User: Which surface of the target, a single-stranded DNA-binding protein from Selenomonas, does this antibody Fv cover?

Target: MSINNCTISGRLTKDVECRMTQSGKSVAAFTLACDRRKRKDAPPDAPTADFINCVAWDKLAQTIGNYCGKGKEIAIEAHLQSRSYEDKHGVKRYVTEAVLERMEFCGKKDDGGAPGGNGYENNDPRFATPVPDEEIPF

Starting design: VH: QVQLQQPGAELVKPGASVKLSCKASGYTFTDYPIHWVKQRPGRGLEWIGRIRTFNGSAKYNEKFKSKATLTVDKPSSTAYMQLSSLTSEDSAVYYCARFVGPEIMALGYWGQGTTVTVSS VL: QAVVTQESALTTSPGETVTLTCRSSTGAAADGYYANWVQEKPDHLFTGLIGGTSDRVPGVPARFSGSLIGNKAALTITGAQTEDEAIYFCALYYDNLDVFGGGTKLTVL

Predicted complex (target, then binder):
Amino acid sequence: MSINNCTISGRLTKDVECRMTQSGKSVAAFTLACDRRKRKDAPPDAPTADFINCVAWDKLAQTIGNYCGKGKEIAIEAHLQSRSYEDKHGVKRYVTEAVLERMEFCGKKDDGGAPGGNGYENNDPRFATPVPDEEIPF
Amino acid sequence: QVQLQQPGAELVKPGASVKLSCKASGYTFTDYPIHWVKQRPGRGLEWIGRIRTFNGSAKYNEKFKSKATLTVDKPSSTAYMQLSSLTSEDSAVYYCARFVGPEIMALGYWGQGTTVTVSS
Amino acid sequence: QAVVTQESALTTSPGETVTLTCRSSTGAAADGYYANWVQEKPDHLFTGLIGGTSDRVPGVPARFSGSLIGNKAALTITGAQTEDEAIYFCALYYDNLDVFGGGTKLTVL
């Protein structure tokens, strides 16, 4: 049995809704923007955040859909899961997702100017929302 | 003490619009979504929708998408539901409600309801 | 669109155990669904009893319990009391929406 866990905090980049799969399970897929540590000598165009694809199931998905959305900051305990898909050009791509096991609210951060909400959408197909309408293996 | 205050009654004419208020107190308004529920005599309860109070994002029962619009005013800790193009089918009591919390998603806090009467 | 079905009325006596049920027309209350139970007493007095199918709201008497029985959500009142006479609504989470049942009028004689 391998060690596979991650603990991260960040803010949701978009609103999220809980959906139901064909097998009747609740799922929510979203992206967390996790701010990077700033170096004083970093170039001005250096990336300021990491964008982590996340998926929640069952009661956690319902909690995400009801209490979370664009700009909400949460902390999660998760395990990583890899899957593949075929992009619009027919090329096989791999995506890694953090599958939530626990979450906590980090409290309200309403200082406006946080860049993650406006400029940090994950539009790269490698980081696309990966959850299909079909049941996902655990 | 968590409270959700609603006006008791609204009398409106067919075809008009009405904006119902729900003023929250006793908790941090932006931490909890507000749900809206319709009750007609003998017809039980109907879930209209929910609004995330921290960012104003709303989700609607499809039946009510063209009827109801949910908004919030954070400074006053007040949620609003506007009902448009009123007909006699819209005569009902309308409640706002809140879940107890994310660990117990039960509608534990209810307003006293606003009775909307659409006179023909 | 799904219909949530509850018994229209039930009668019990003080001290008896009574079970109210709640079912979706489109399927069982599967593991991914949750049920909320709400009590309405006269003059539109609503009290949340149960959320997440079995999680009792703090302050609700222990005689109220929620569960799944077969393909239905259930609210069980163990040792009913006369003040439990009320209308009980369930809501099932279905396709990202809460859908209420028509309510069960419980009479305690």

Advisor: It covers a helical stretch from Lys59 to Tyr67, the following residues through Lys72, and a neighbouring segment from Asp15 to Ser26. All structures and binding outcomes here are computed, not measured. Binder residues carry VH or VL; unlabelled residues are the target's. Numbering is sequential along each chain.

User: What does the first round, VH Arg50→Lys/Phe54→Met, do?

Advisor: VH Arg50 forms a salt bridge with Glu17 and hydrogen-bonds to Gly65's backbone; VH Phe54 lies against Cys68, Gly69 and Lys72. Predicted affinity is far lower than at the start. No reliable pose emerges, so contacts cannot explain the loss.

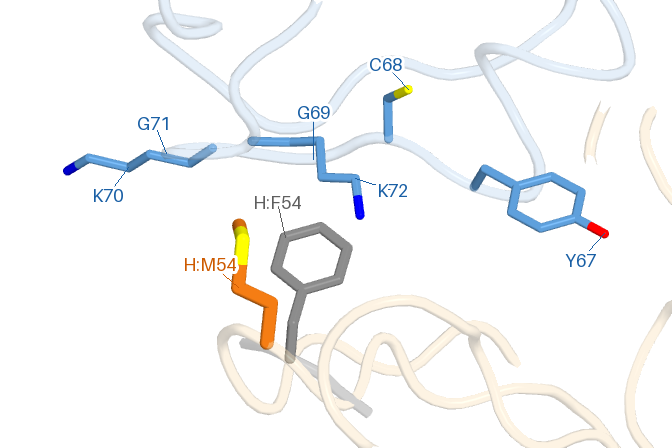
VH Phe54→Met near Cys68, Gly69 and Lys72, with the old side chain gray, the new orange and the target blue. The close-ups each come from a single predicted structure, whose polar contacts are dashed; the text goes by what most predictions agree on, which may be fewer bonds.

User: And VH Gly101→Leu/VL Gly32→Trp?

Advisor: These glycines hydrogen-bond through their backbones to Tyr67 and Ser26, respectively. The variant comes out behind in the prediction. Leucine keeps its bond, but tryptophan loses Ser26 and only grazes Met20, suggesting bulk with little return.

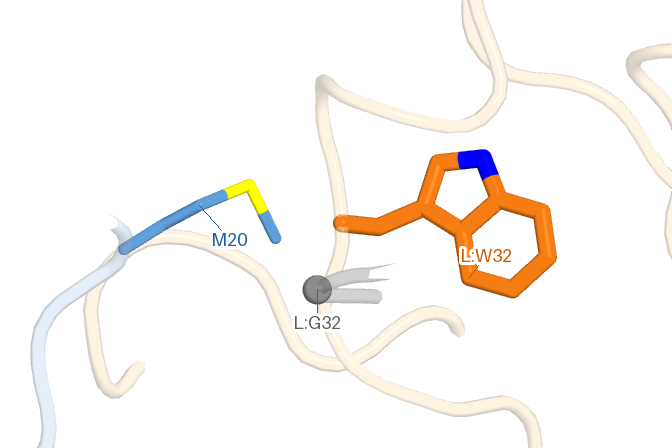
VL Gly32→Trp near Met20, with the old binder laid onto the new pose.

User: What about VH Tyr32→Met/Phe99→Arg/VL Gly32→Leu?

Advisor: Both rings rest against Tyr67, and the glycine bonds to Ser26. The combination is predicted to be damaging. Tyr67 stays covered and VH Arg99 hydrogen-bonds to Asn66, but VL Leu32 trades the Ser26 bond for contact with Gly24, and VH Met105 leaves Gln62. Those losses may outweigh the gains.

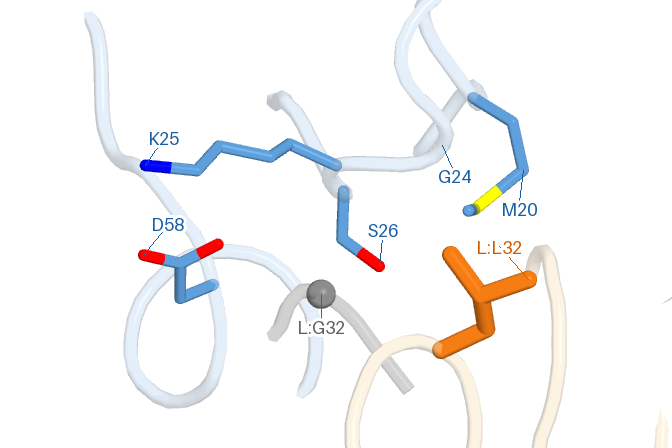
VL Gly32→Leu near Gly24 and Ser26.

User: How does VH Phe54→Glu/Gly101→Ile fare?

Advisor: The phenylalanine contacts Cys68, Gly69 and Lys72; the glycine bonds to Tyr67. This design is much less likely to bind, by the model. Its pose is too uncertain to supply a reason.

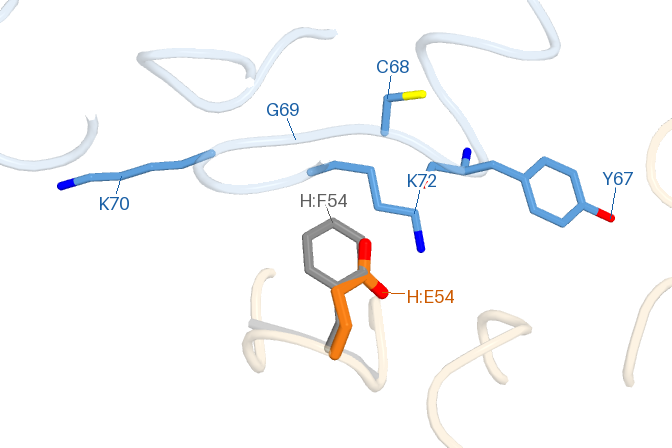
VH Phe54→Glu near Gly69 and Lys72, with the variant laid onto the earlier pose.

User: And VH Gly101→Ala/VL Asp55→Met?

Advisor: The glycine bonds to Tyr67, while the aspartate pairs with Lys59. Predicted affinity is lower. Alanine preserves the backbone bond, but methionine hardly reaches Lys59, so the missing salt bridge is a plausible cause.

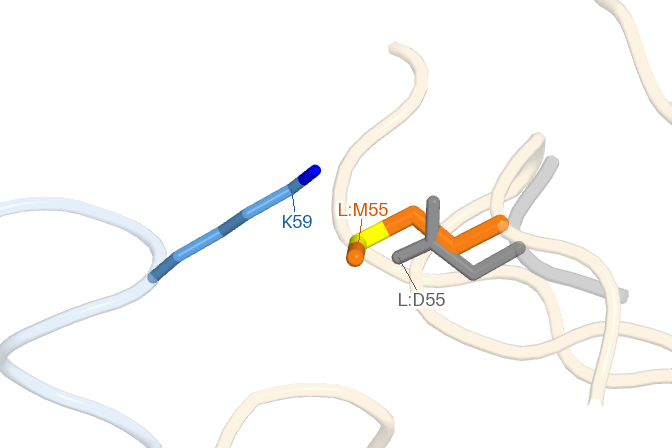
VL Asp55→Met beside Lys59.

User: What happens with VH Thr30→Ala/Ser57→Arg/Gly101→Glu?

Advisor: The threonine brushes Lys72, the serine hydrogen-bonds to Asp15, and the glycine to Tyr67. The prediction puts this behind the running best. VH Arg57 forms a salt bridge with Asp15, but VH Glu101 loses the backbone bond and VH Met105 leaves Tyr67, probably loosening the hold on that ring.

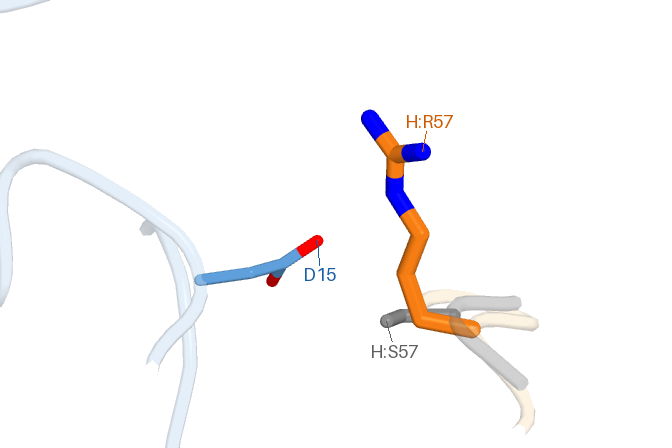
VH Ser57→Arg beside Asp15.

User: And VH Ser57→Arg/VL Tyr34→His/Tyr94→Trp?

Advisor: The serine bonds to Asp15, VL Tyr34 rests on Gln62, and VL Tyr94 skims Met20. Binding is less likely, by the model. Arginine pairs with Asp15 but approaches the positive Lys70, histidine scarcely meets Gln62, and tryptophan finds no lasting partner. Repulsion and thinner packing may both contribute.

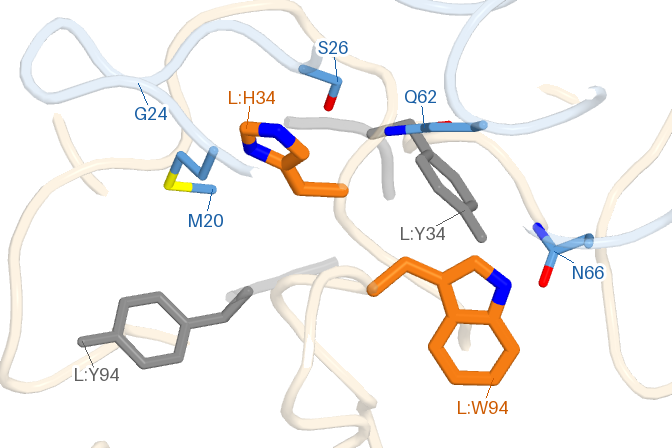
VL Tyr34→His/Tyr94→Trp near Met20 and Gln62.

User: What about VH Pro33→Leu/VL Tyr93→Val?

Advisor: The proline sits against Tyr67, the tyrosine against Cys18 and Gln62. These mutations are predicted to be damaging. Leucine contacts Asn66 instead, valine only brushes Gln62, and VH Arg52 loses its bond to Gly65. Valine may be too short here.

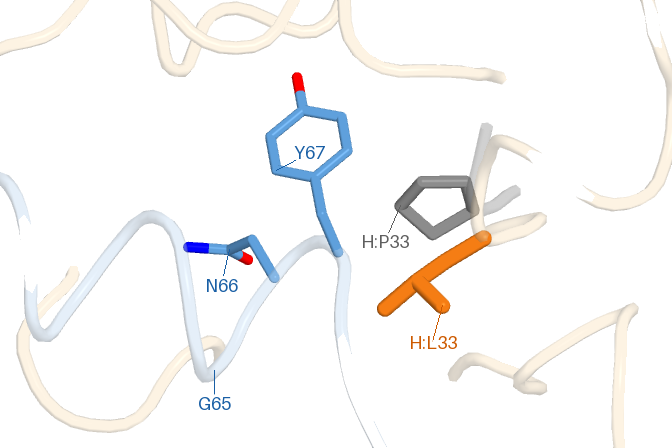
VH Pro33→Leu near Asn66 and Tyr67.

User: How about VH Arg52→Tyr/Phe54→Gln/Phe99→Leu?

Advisor: VH Arg52 pairs with Asp15 and Glu17 and bonds to the backbones of Val16, Gly65 and Cys68. VH Phe54 covers Cys68, Gly69 and Lys72, and VH Phe99 touches Tyr67. Predicted affinity is lower. Tyrosine keeps the Gly65 bond, glutamine bonds to Gly69's backbone, and leucine contacts Asn66 and Tyr67. The pose shifts and VH Arg50 loses Glu17; lost salt bridges and loop packing may be going uncompensated.

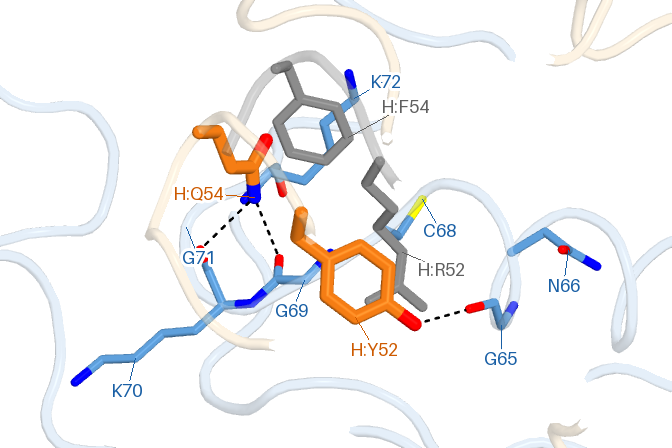
VH Arg52→Tyr/Phe54→Gln near Gly65, Cys68 and Gly69.

User: And VH Phe99→Leu/Met105→Phe/VL Ala30→Thr?

Advisor: The phenylalanine touches Tyr67, the methionine spans Gln62, Asn66 and Tyr67, and the alanine has no stable partner. This comes out ahead in the prediction, replacing the starting design as the running best. VH Leu99 contacts Asn66 and Tyr67, VH Phe105 lies along Lys59, Gln62 and Thr63, and VL Thr30 stays free. Broader coverage of the helix probably helps, though no mutation is isolated.

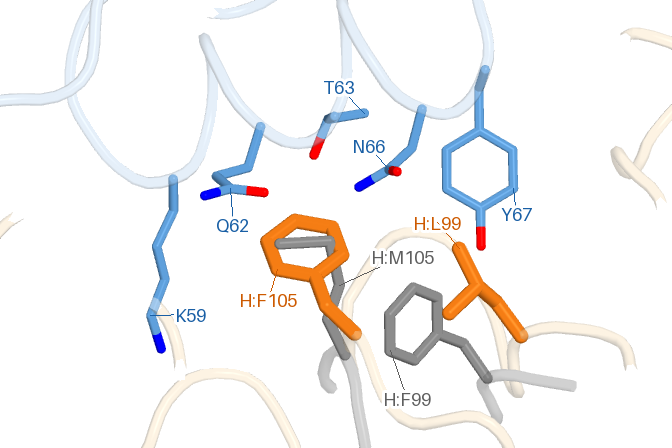
VH Phe99→Leu/Met105→Phe near Lys59, Gln62, Thr63, Asn66 and Tyr67.

User: From there, what does VH Tyr32→Glu/VL Tyr93→Gln do?

Advisor: VH Tyr32 leans on Tyr67, and VL Tyr93 now bonds to Cys18's backbone. Predicted affinity is higher, and both mutations carry forward. Glutamate hydrogen-bonds to Tyr67 and glutamine to Gln62, each also packing against its partner, while VL Tyr34 gains Asp58 and Lys59. The pair seems to suit the helix's polar side chains.

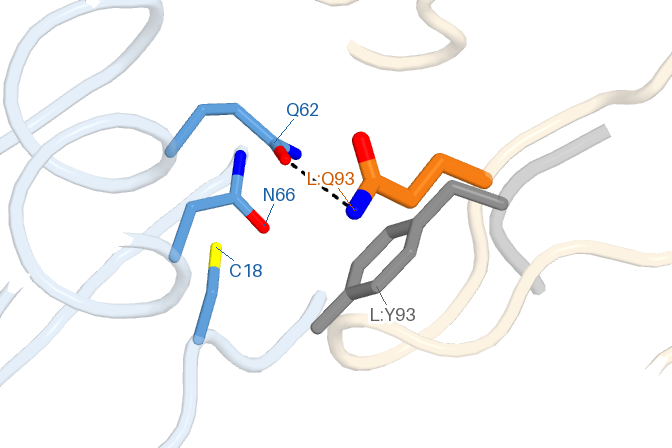
VL Tyr93→Gln near Cys18, Gln62 and Asn66.

User: And VH Ser57→Ala/Pro102→Arg/VL Gly32→Ala?

Advisor: The serine bonds to Asp15 and the glycine now to Gly24. The proline contacts Tyr67 and the target's Phe105, its backbone bonding to Thr63. The variant falls behind in the prediction. Arginine retains both aromatic contacts, but all those hydrogen bonds disappear, which likely explains the drop.

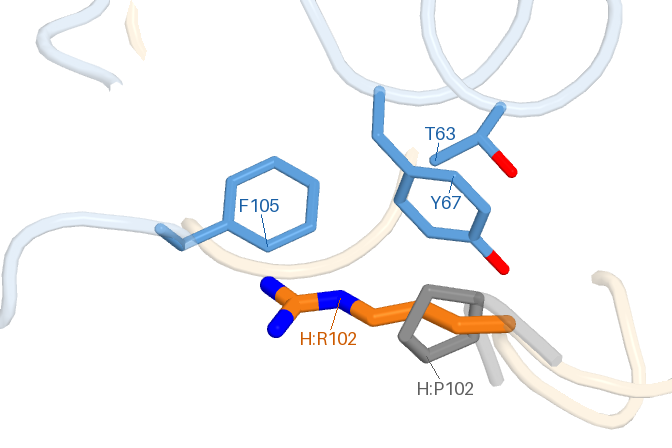
VH Pro102→Arg near the target's Thr63, Tyr67 and Phe105.

User: What about VH Pro102→Trp/VL Gly32→Ser/Tyr34→Thr?

Advisor: The proline and glycine hold the contacts just described, and VL Tyr34 covers Asp58, Lys59 and Gln62. The set is predicted to be damaging. Tryptophan keeps the packing, but its backbone bonds to Tyr67 instead of Thr63. Serine and threonine make only glancing contacts, and VL Tyr33 leaves Met20, so this VL loop may lose its grip with nothing in exchange.

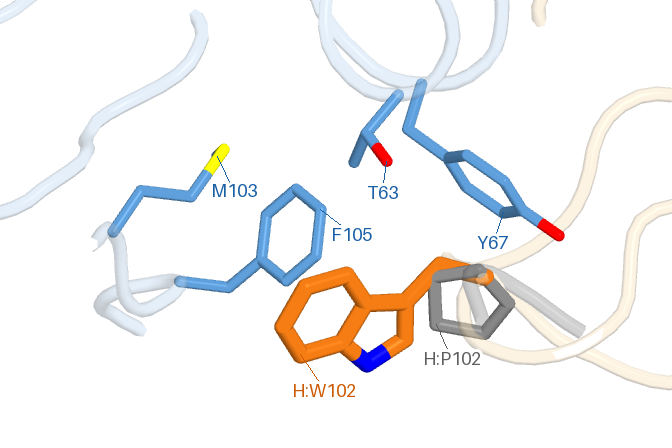
VH Pro102→Trp near the target's Thr63, Tyr67 and Phe105.

User: And VH Arg52→Phe/VL Tyr33→His/Tyr34→Thr?

Advisor: The arginine holds Asp15, Glu17 and nearby backbone; VL Tyr33 touches Met20, and VL Tyr34 covers Asp58, Lys59 and Gln62. This design is more likely to bind, by the model, and becomes the running best. VH Phe52 settles against Asn66, Tyr67 and Cys68, histidine keeps Met20, and threonine keeps Gln62. VH Phe105 gains Tyr67, VL Thr30 reaches Gly24, and VL Asp31's backbone bonds to Gln62. Together these gains may offset the lost salt bridges, including that of VH Arg50.

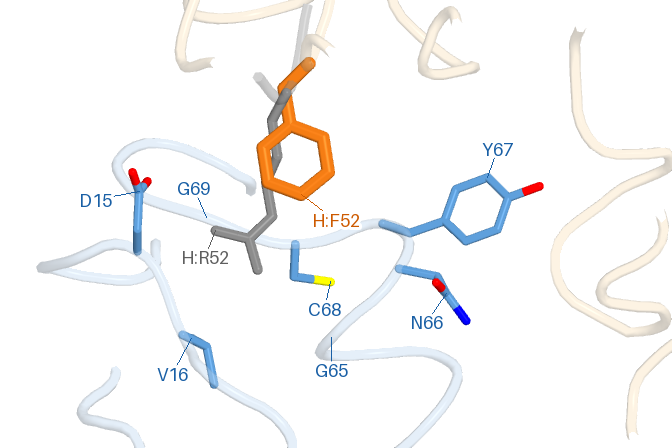
VH Arg52→Phe near Asp15, Asn66, Tyr67 and Cys68.

User: Which design is best overall?

Advisor: This latest one, far ahead of the start in the prediction, with a confidently modelled interface. It carries VH Tyr32→Glu/Arg52→Phe/Phe99→Leu/Met105→Phe and VL Ala30→Thr/Tyr33→His/Tyr34→Thr/Tyr93→Gln.

Final design: VH: QVQLQQPGAELVKPGASVKLSCKASGYTFTDEPIHWVKQRPGRGLEWIGRIFTFNGSAKYNEKFKSKATLTVDKPSSTAYMQLSSLTSEDSAVYYCARLVGPEIFALGYWGQGTTVTVSS VL: QAVVTQESALTTSPGETVTLTCRSSTGAATDGHTANWVQEKPDHLFTGLIGGTSDRVPGVPARFSGSLIGNKAALTITGAQTEDEAIYFCALQYDNLDVFGGGTKLTVL

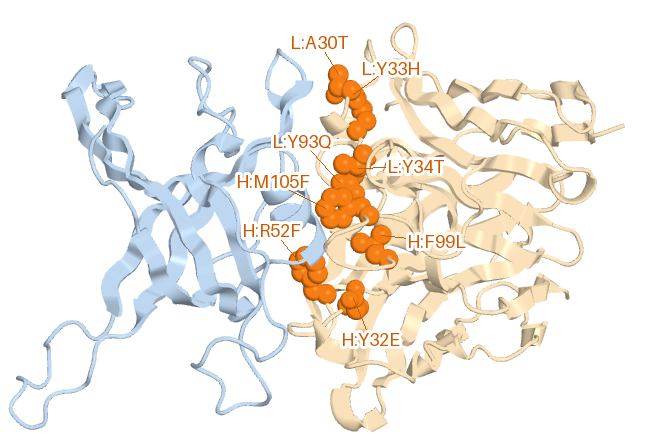
The final complex, with the target pale blue, the binder pale orange and changed side chains as orange spheres.

User: What does this target want from a binder?

Advisor: The predictions favor nonpolar side chains around Tyr67 and its helix: VH Pro33, VH Phe52, VH Leu99, VH Pro102 and VH Phe105, with VH Phe54 over Gly69 and Lys72. They also favor polar partners alongside: VH Glu32 for Tyr67, VL Gln93 for Asn66 in the final pose, VH Ser57 for Asp15, VH Lys59 for Glu17, and VL Asp55 for the target's Lys59.

They disfavor replacing VH Phe54 or VH Pro102, or enlarging VH Gly101 or VL Gly32, although these mutations always come with others. Salt bridges alone are a poor guide: variants adding one at VH position 57 fall behind in the prediction, while the best design gives up those of VH Arg52 and packs more broadly on the helix.